The binder, an antibody Fv, covers a mostly helical surface of the GlcG protein from Pseudomonadota, where exposed hydrophobic side chains lie beside charged and polar ones. Every structure and outcome here comes from computation rather than from experiment.

Target: MSDRNSVSDVYLRPQITLSAAKKIIAAALNAAKESNLSLSVAVVDAAGDLTAFERSDRASGVTIDVALAKARTAARLQAPSKLFEDFINSGLNSFLATPGVTPLQGGVPVVVDGQVIGAVGVSGASGEEDNAIATRAAAAL

Starting design: VH: EVQLVESGGGLVQPGGSLRLSCAASGFTLNNYSMTWVRQAPGKGLEWVSVIFLFGVTAYADSVKGRFTISRHNSKNTLFLQMNSLRAEDTAVYYCAREDGPRGLVVWGQGTTVTVSS VL: DIQMTQSPSSLSASVGDRVTITCRASQSTDDDLNWYQQKPGKAPKLLIFAASISHTGAPSRFSGSGSGTDFTLTISSLQPEDFATYYCQQNKNSIRRTFGQGTKLEIK

Backbone model:
Amino acid sequence: MSDRNSVSDVYLRPQITLSAAKKIIAAALNAAKESNLSLSVAVVDAAGDLTAFERSDRASGVTIDVALAKARTAARLQAPSKLFEDFINSGLNSFLATPGVTPLQGGVPVVVDGQVIGAVGVSGASGEEDNAIATRAAAAL
Amino acid sequence: EVQLVESGGGLVQPGGSLRLSCAASGFTLNNYSMTWVRQAPGKGLEWVSVIFLFGVTAYADSVKGRFTISRHNSKNTLFLQMNSLRAEDTAVYYCAREDGPRGLVVWGQGTTVTVSS
Amino acid sequence: DIQMTQSPSSLSASVGDRVTITCRASQSTDDDLNWYQQKPGKAPKLLIFAASISHTGAPSRFSGSGSGTDFTLTISSLQPEDFATYYCQQNKNSIRRTFGQGTKLEIK
């Protein structure tokens, strides 16, 4: 006797909420304050669409677009944006041609129960400082 | 439930070949970076190989040219093809999944490879 | 490659002791360092990532500290289930991620 299986044309995946995005931004800005850093922090959903954004008063305007681009990159890769920075710095230069990817560290996926629900991007300090803050913020949930 | 199960280990003579499998369940394997780590008897963990998105691979110097990491997406399975095996390749082999910023979070139980005459 | 050196290679301690294990990198890893626990016959389990962030389910008695080249795992009050081997791993290089040689923690 065979069991029937259903096949669906859709699948379900978790998405970040605004409430969760605000917690992530707060964690990032608190970490920045501890180090006297002025940053832009962007949180995007799993598709890379902006969910929430905050900028420190003294963060430069360029940090706005860079933070968003790092977040979008991490969401779409489902991996830290640092991965592509490391690819390119190791000599895999053709990855510079990847459409829609900003290969600058500081974008980190937000993972819940092993699934990427969104990503956070941080810009305004060194790449290493941006990435450390993003990593800490992504773990805030 | 997310799970990794290795298989294909066994006893093989030096110069022989073996293919390890790592079956993934609860997630789509091709969406993640996947790593092989080995541990010789009584020794520490040694990174062996990784496969990333877009087919980028890397190998430890000790196995480069002899081992090949690959995946079969329709079977949701990671492979390690091991050729020209040596006694120093004797180890438990683990597959592991990268979990975003956390590194290697999901591990299999390991499969044992013994290379001896 | 970044070489990771753990100290000590092994130690004996009693239940209730505070234990400190160190990991030194041959060059800066920023905060990109993980700690794993491995019990005999089992796969490693992640305890700490990004030098000091506890992984979900890690007991609160485990804490990590340090940055750059010098890192520490501390167990505040050793429990019977903590007798295991502990490994650090650098994640500064996203492609080539090296492990320390391990620290075996034994009872008494």
């Amino acid at each position: 006797m065979s069991d029937r299986n259903s096949v669906s044309d859709v699948y379900l995946r978790p998405q970040i909420t605004l409430s969760a995005a605000k917690k992530i931004i707060a964690a990032a800005l608190n970490a920045a304050k501890e180090s006297n850093l002025s940053l832009s922090v962007a949180v995007v959903d799993a598709a890379g669409d902006l969910t929430a954004f905050e900028r420190s008063d003294r963060a430069s305007g360029v940090t706005i677009d860079v933070a968003l681009a790092k977040a979008r990159t991490a969401a779409r890769l489902q991996a830290p944006s640092k991965l592509f920075e490391d690819f390119i710095n190791s000599g895999l230069n053709s990855f510079l041609a990847t459409p829609g990817v900003t290969p600058l560290q500081g974008g980190v996926p937000v993972v819940v129960d092993g699934q990427v629900i969104g990503a956070v991007g941080v810009s305004g300090a060194s790449g290493e400082e941006d990435n450390a803050i993003a990593t800490r913020a992504a773990a805030a949930l | 439930e997310v799970q990794l199960v290795e298989s294909g280990g066994g006893l093989v003579q030096p110069g022989g070949s073996l293919r390890l499998s790592c079956a993934a369940s609860g997630f789509t394997l091709n969406n993640y970076s996947m790593t092989w780590v080995r541990q010789a008897p009584g020794k520490g963990l040694e990174w062996v190989s990784v496969i990333f998105l877009f087919g980028v691979t890397a190998y430890a110097d000790s196995v480069k040219g002899r081992f090949t990491i690959s995946r079969h997406n329709s079977k949701n399975t990671l492979f390690l093809q091991m050729n020209s095996l040596r006694a120093e390749d004797t180890a438990v082999y683990y597959c592991a999944r990268e979990d975003g910023p956390r590194g290697l979070v999901v591990w299999g139980q390991g499969t044992t490879v013994t290379v001896s005459s | 490659d970044i070489q990771m050196t753990q100290s000590p290679s092994s130690l004996s301690a009693s239940v209730g002791d505070r234990v400190t294990i160190t990991c030194r990198a041959s060059q800066s890893t920023d905060d990109d360092l993980n700690w794993y626990q491995q019990k005999p016959g089992k796969a490693p389990k992640l305890l700490i990532f990004a030098a000091s962030i506890s992984h979900t389910g890690a007991p609160s008695r485990f804490s990590g500290s340090g940055s750059g080249t010098d890192f520490t795992l501390t167990i505040s009050s050793l429990q019977p289930e903590d007798f295991a081997t502990y490994y650090c791993q650098q994640n500064k290089n996203s492609i080539r991620r090296t492990f320390g040689q391990g620290t075996k923690l034994e009872i008494k």

Numbering runs sequentially along each chain, not by an antibody scheme. At the start, heavy-chain F52, F54 and V56 cover target L83, F84, F87, L92 and F95. The light chain meets target K82, D86, E128, R136 and A139. Each mutant is built on the template, the best design so far, and compared with it.

## Mutant 1

Heavy-chain F52V/G100R is computed to be about neutral. The smaller valine keeps target F87 but gives up L83, which heavy-chain L53 picks up. R100 reaches target P80, which glycine only grazes. Gains and losses may cancel, and the starting design remains the template.

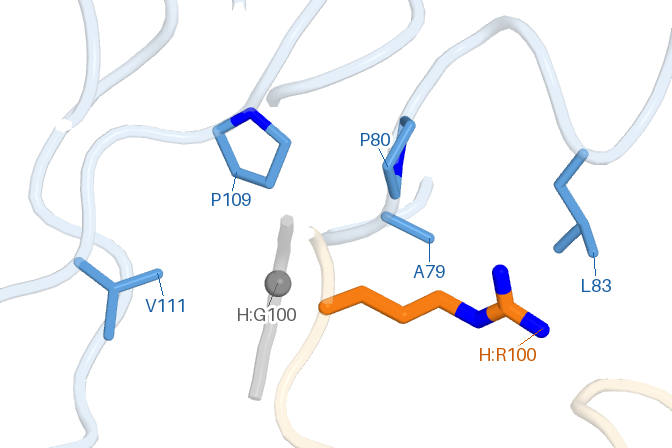
Heavy-chain G100R near target P80, L83 and P109, with the old side chain gray, the new one orange and target residues blue. Here and below, any dashes link polar atoms that lie close in one sampled model; the description keeps to bonds found in a majority of the models.

## Mutant 2

Heavy-chain L53E with light-chain S94Q is a poorer predicted binder. Glutamine keeps a hydrogen bond to target D86 but loses serine's bond to K82, its backbone bond to D86 and its packing on L83 and D86. E53, like the leucine, hardly reaches target L77, so the losses at position 94 are the likelier cause.

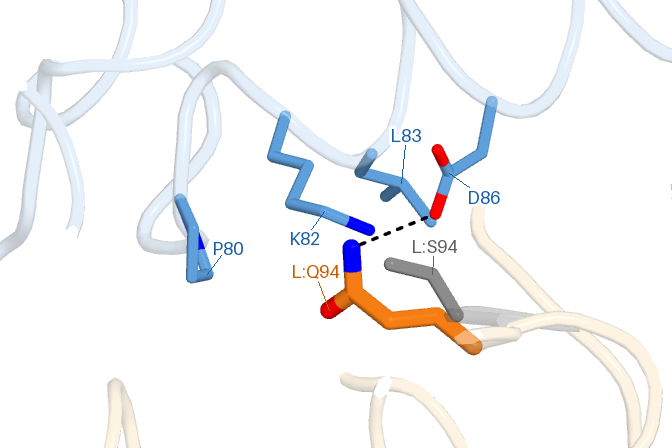
Light-chain S94Q beside target K82, L83 and D86.

## Mutant 3

The calculation disfavors heavy-chain Y32F with light-chain A50I. Without its hydroxyl, F32 cannot hydrogen-bond to the backbone of target G114. I50 adds packing on target T135 and R136, but light-chain S94 loses its bond to target K82. The new contacts apparently do not repay those lost.

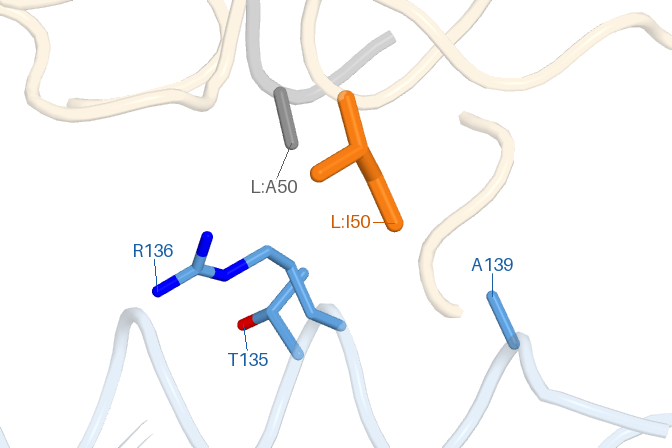
Light-chain A50I beside target T135, R136 and A139.

## Mutant 4

Heavy-chain R102Y with light-chain I53W leaves predicted binding essentially unchanged. Tryptophan holds target R136 but lets go of A139, which Y102 now covers. The larger rings seem only to redistribute contact, and neither is kept.

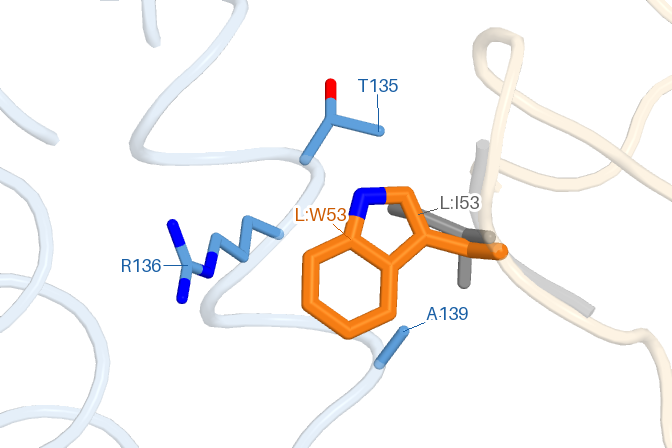
Light-chain I53W near target R136 and A139.

## Mutant 5

Light-chain D30S/D32Y is a better predicted binder and becomes the template. D30 holds a negative charge close to target E128, whereas serine hydrogen-bonds to it. Y32 lies against target K82 and bonds to Q105, where aspartate made little contact. Relief of repulsion and a ring that fills the gap are both plausible contributors.

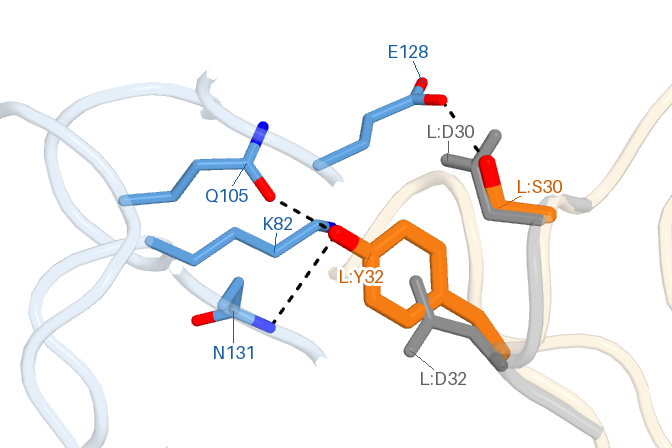
Light-chain D30S/D32Y among target K82, Q105 and E128.

## Mutant 6

Light-chain Y32R/A50D is computed to be unfavorable. Arginine gives up tyrosine's packing and its bond to target Q105, and brings a positive charge near target K82. The salt bridge from light-chain K92 to target E128 also goes. D50 touches target T135, seemingly too little compensation.

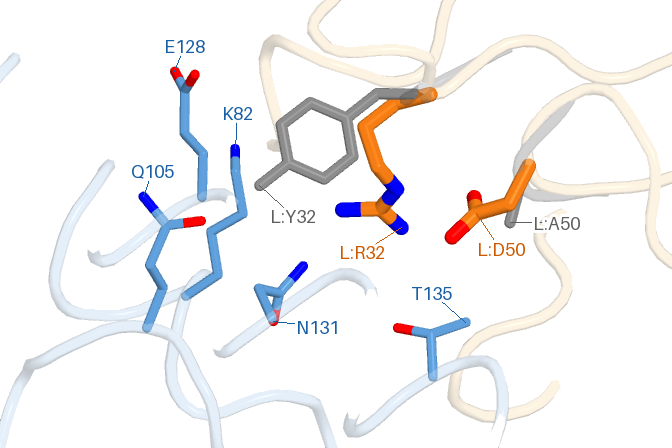
Light-chain Y32R/A50D near target K82, Q105 and T135.

## Mutant 7

Heavy-chain F54Y with light-chain D31Q is expected to bind about as well as the template. Y54 retains target F84 and F95, and adds packing and a backbone hydrogen bond at L77. Q31 settles against target A132. The contacts do not explain why these additions bring no gain, and the template stands.

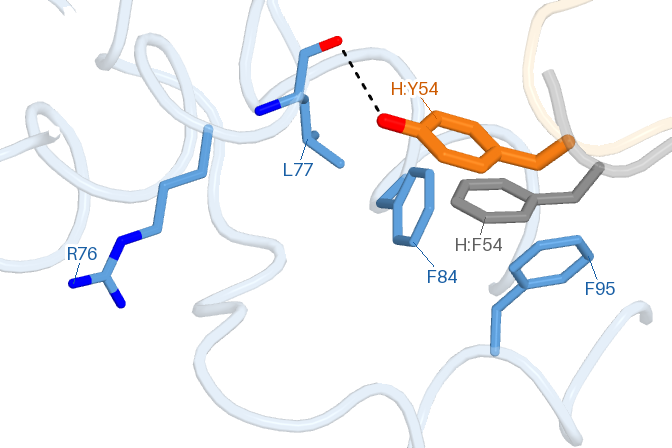
Heavy-chain F54Y beside target L77, F84 and F95.

## Mutant 8

Heavy-chain G100N with light-chain F49L is expected to be a weaker binder. Asparagine gains contact with target A79 and P80, but neighboring heavy-chain P101 leaves target P109. At framework position 49, leucine loses the ring's contact with target T135, perhaps for lack of reach. Either replacement could be responsible.

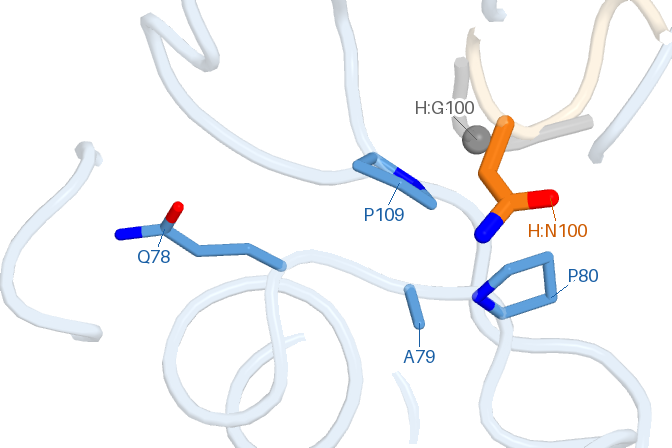
Heavy-chain G100N near target A79, P80 and P109.

## Mutant 9

Light-chain N91Y/S94Y is favored by the calculation, and both replacements enter the template. Y91 makes a backbone hydrogen bond with target K82, which asparagine scarcely touches. Y94 trades serine's side-chain bonds for packing on target K82 and L83, keeping the backbone bond to D86. Light-chain N93 now rests on target D86 and bonds to S90, so the whole loop appears better seated.

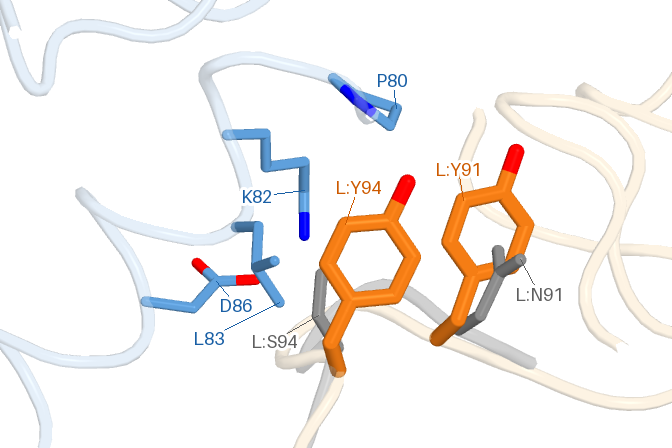
Light-chain N91Y/S94Y beside target K82, L83 and D86.

## Mutant 10

Heavy-chain L53V/R102E makes no clear difference to predicted binding and is not kept. Valine drops leucine's contact with target L77. Position 102 goes from brushing target V111 to no steady contact. Tolerance of a charge reversal suggests that it lies at the margin of the interface.

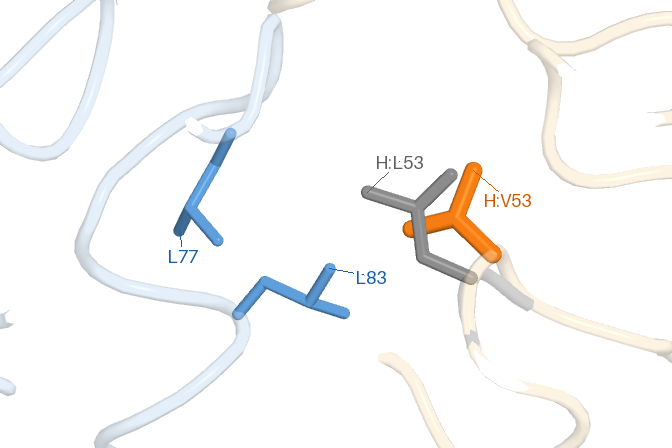
Heavy-chain L53V near target L77 and L83.

## Mutant 11

Heavy-chain V56S with light-chain S30L is a much poorer predicted binder. No reliable pose emerges, so new contacts cannot be read. In the template, V56 sits against target F87, L92 and F95, a hydrophobic patch ill suited to serine. Leucine also cannot make S30's bond to target E128. The two effects cannot be separated.

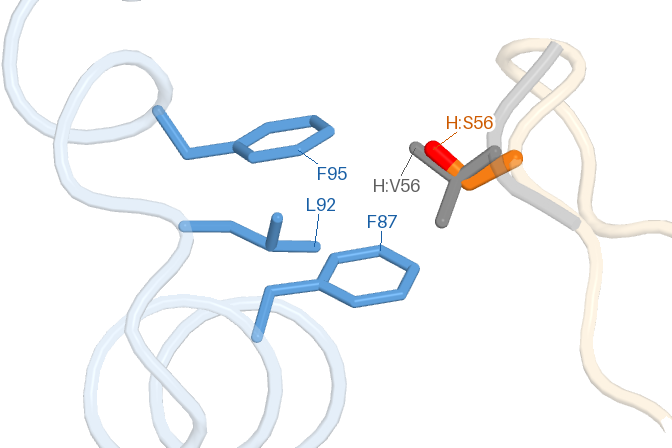
Heavy-chain V56S with target F87, L92 and F95.

## Mutant 12

The calculation strongly disfavors heavy-chain F54W with light-chain Y94W, and cannot place this binder with confidence. In the template, F54 fits against target F84 and F95, and Y94 against K82 and L83. Tryptophan may be too bulky for one site or both.

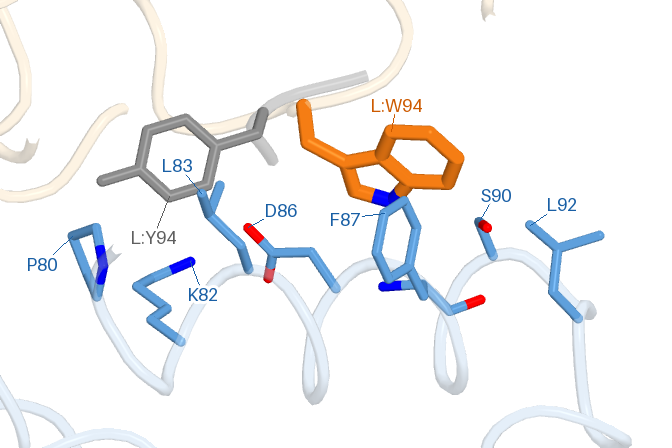
Light-chain Y94W with target K82, L83 and D86.

## Mutant 13

Heavy-chain F52I with light-chain Y32W is computed to be highly unfavorable. Isoleucine preserves contact with target L83 and F87. Tryptophan, however, leaves target K82, E128 and Q105 for N131, A132 and T135, and light-chain S30 loses its bond to E128. This displacement makes position 32 the stronger suspect.

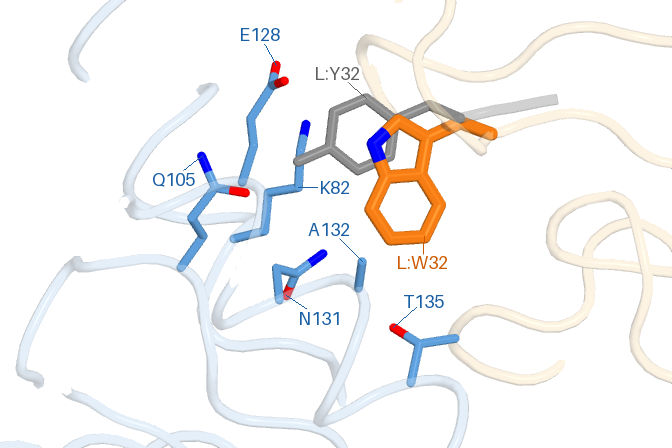
Light-chain Y32W among target K82, Q105, E128, N131, A132 and T135.

## Mutant 14

Heavy-chain Y32M with light-chain N93G is expected to be a far weaker binder. Neither new residue holds the target steadily. Methionine forfeits the bond to the backbone of target G114, and glycine forfeits packing on D86 and the bond to S90. Light-chain S30 and Y32 also lose contacts with target E128, perhaps because glycine loosens the nearby loop.

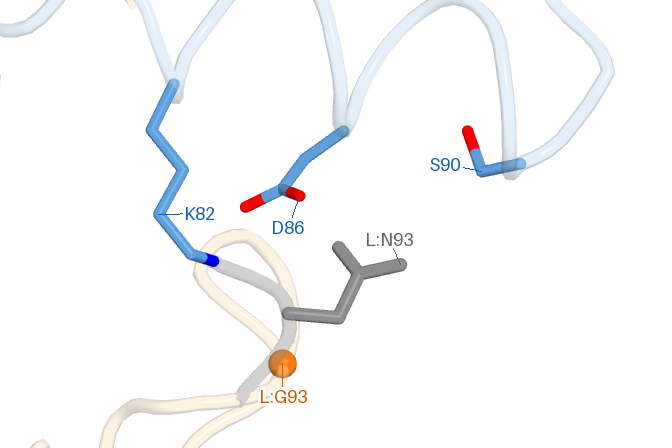
Light-chain N93G near target D86 and S90.

## Mutant 15

Predicted binding holds level with heavy-chain P101T and light-chain S30A. Threonine keeps target V108 and exchanges P109 for P80. Alanine still touches target E128 without a hydrogen bond, suggesting that a small, uncharged residue is enough there. The template is unchanged.

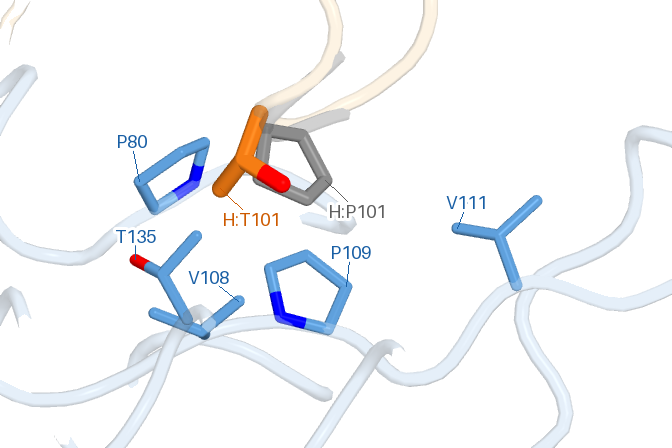
Heavy-chain P101T near target P80, V108 and P109.

## Mutant 16

Heavy-chain G100L with light-chain I95L is expected to be a stronger binder and becomes the template. L100 fills space against target P80 and L83 that glycine leaves open, reaching L83 as arginine and asparagine did not. L95 keeps target F87 and adds D86. The added packing appears to outweigh the loss of hydrogen bonds from heavy-chain Y32 to target G114 and from light-chain S30 to target E128.

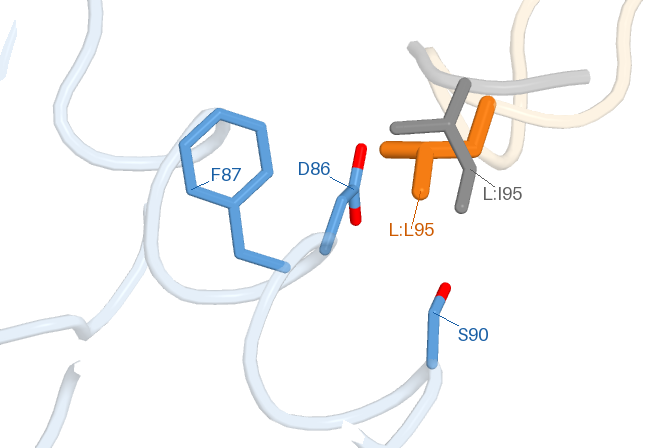
Light-chain I95L beside target D86 and F87.

## Mutant 17

Heavy-chain P101Q with light-chain L95E is a much poorer predicted binder. Glutamine keeps target V108 and bonds to the backbone of P109, but loses P80 and T135. Glutamate withdraws from target D86 and F87, plausibly because its charge suits neither an acid nor an aromatic ring. Light-chain N93 loses its hold on target D86 and S90 as well.

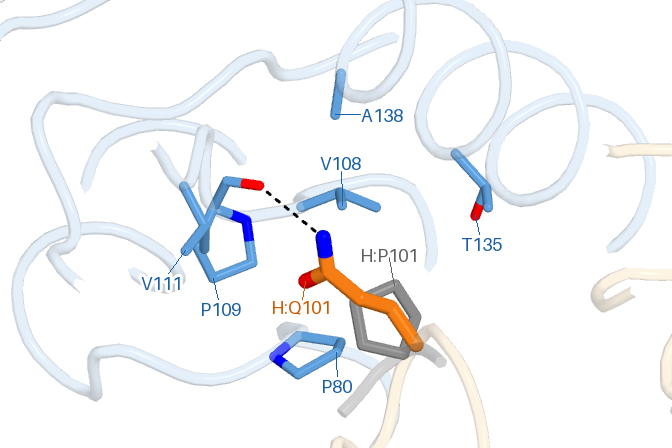
Heavy-chain P101Q near target P80, V108, P109 and T135.

## The resulting design

The best design is mutant 16, carrying heavy-chain G100L and light-chain D30S/D32Y/N91Y/S94Y/I95L. It is a far better predicted binder than the start, with a confidently modelled interface.

Final design: VH: EVQLVESGGGLVQPGGSLRLSCAASGFTLNNYSMTWVRQAPGKGLEWVSVIFLFGVTAYADSVKGRFTISRHNSKNTLFLQMNSLRAEDTAVYYCAREDLPRGLVVWGQGTTVTVSS VL: DIQMTQSPSSLSASVGDRVTITCRASQSTSDYLNWYQQKPGKAPKLLIFAASISHTGAPSRFSGSGSGTDFTLTISSLQPEDFATYYCQQYKNYLRRTFGQGTKLEIK

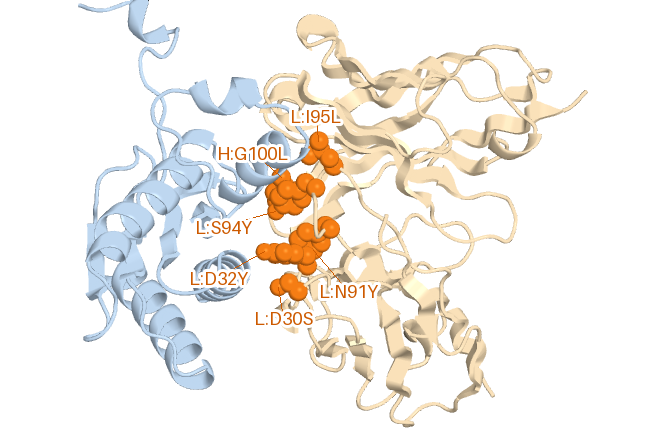
The whole final complex, with the target pale blue, the binder pale orange and side chains that differ from the start as orange spheres.

## What the target wants

Replacements came in pairs, so preferences at single positions are inferences. The predictions favor hydrophobic cover over target P80, L83, F84, F87, L92 and F95. That comes from heavy-chain F52, F54, V56 and L100, together with light-chain L95. Heavy-chain position 54 also accepts tyrosine, and position 101 suits a compact proline or threonine against target V108.

Around target K82, the predictions favor tyrosines at light-chain 32, 91 and 94, which together supply packing and hydrogen bonds. They also favor keeping light-chain N93 at target D86 and S90, light-chain F49 on target T135, and a small neutral residue at light-chain 30 beside target E128.

The calculations argue against like charges near target K82, D86 or E128, polar replacements at heavy-chain 56 or light-chain 95, and tryptophan in place of the fitted rings at heavy-chain 54 or light-chain 32 and 94. Extra contact at the margins brings little predicted gain.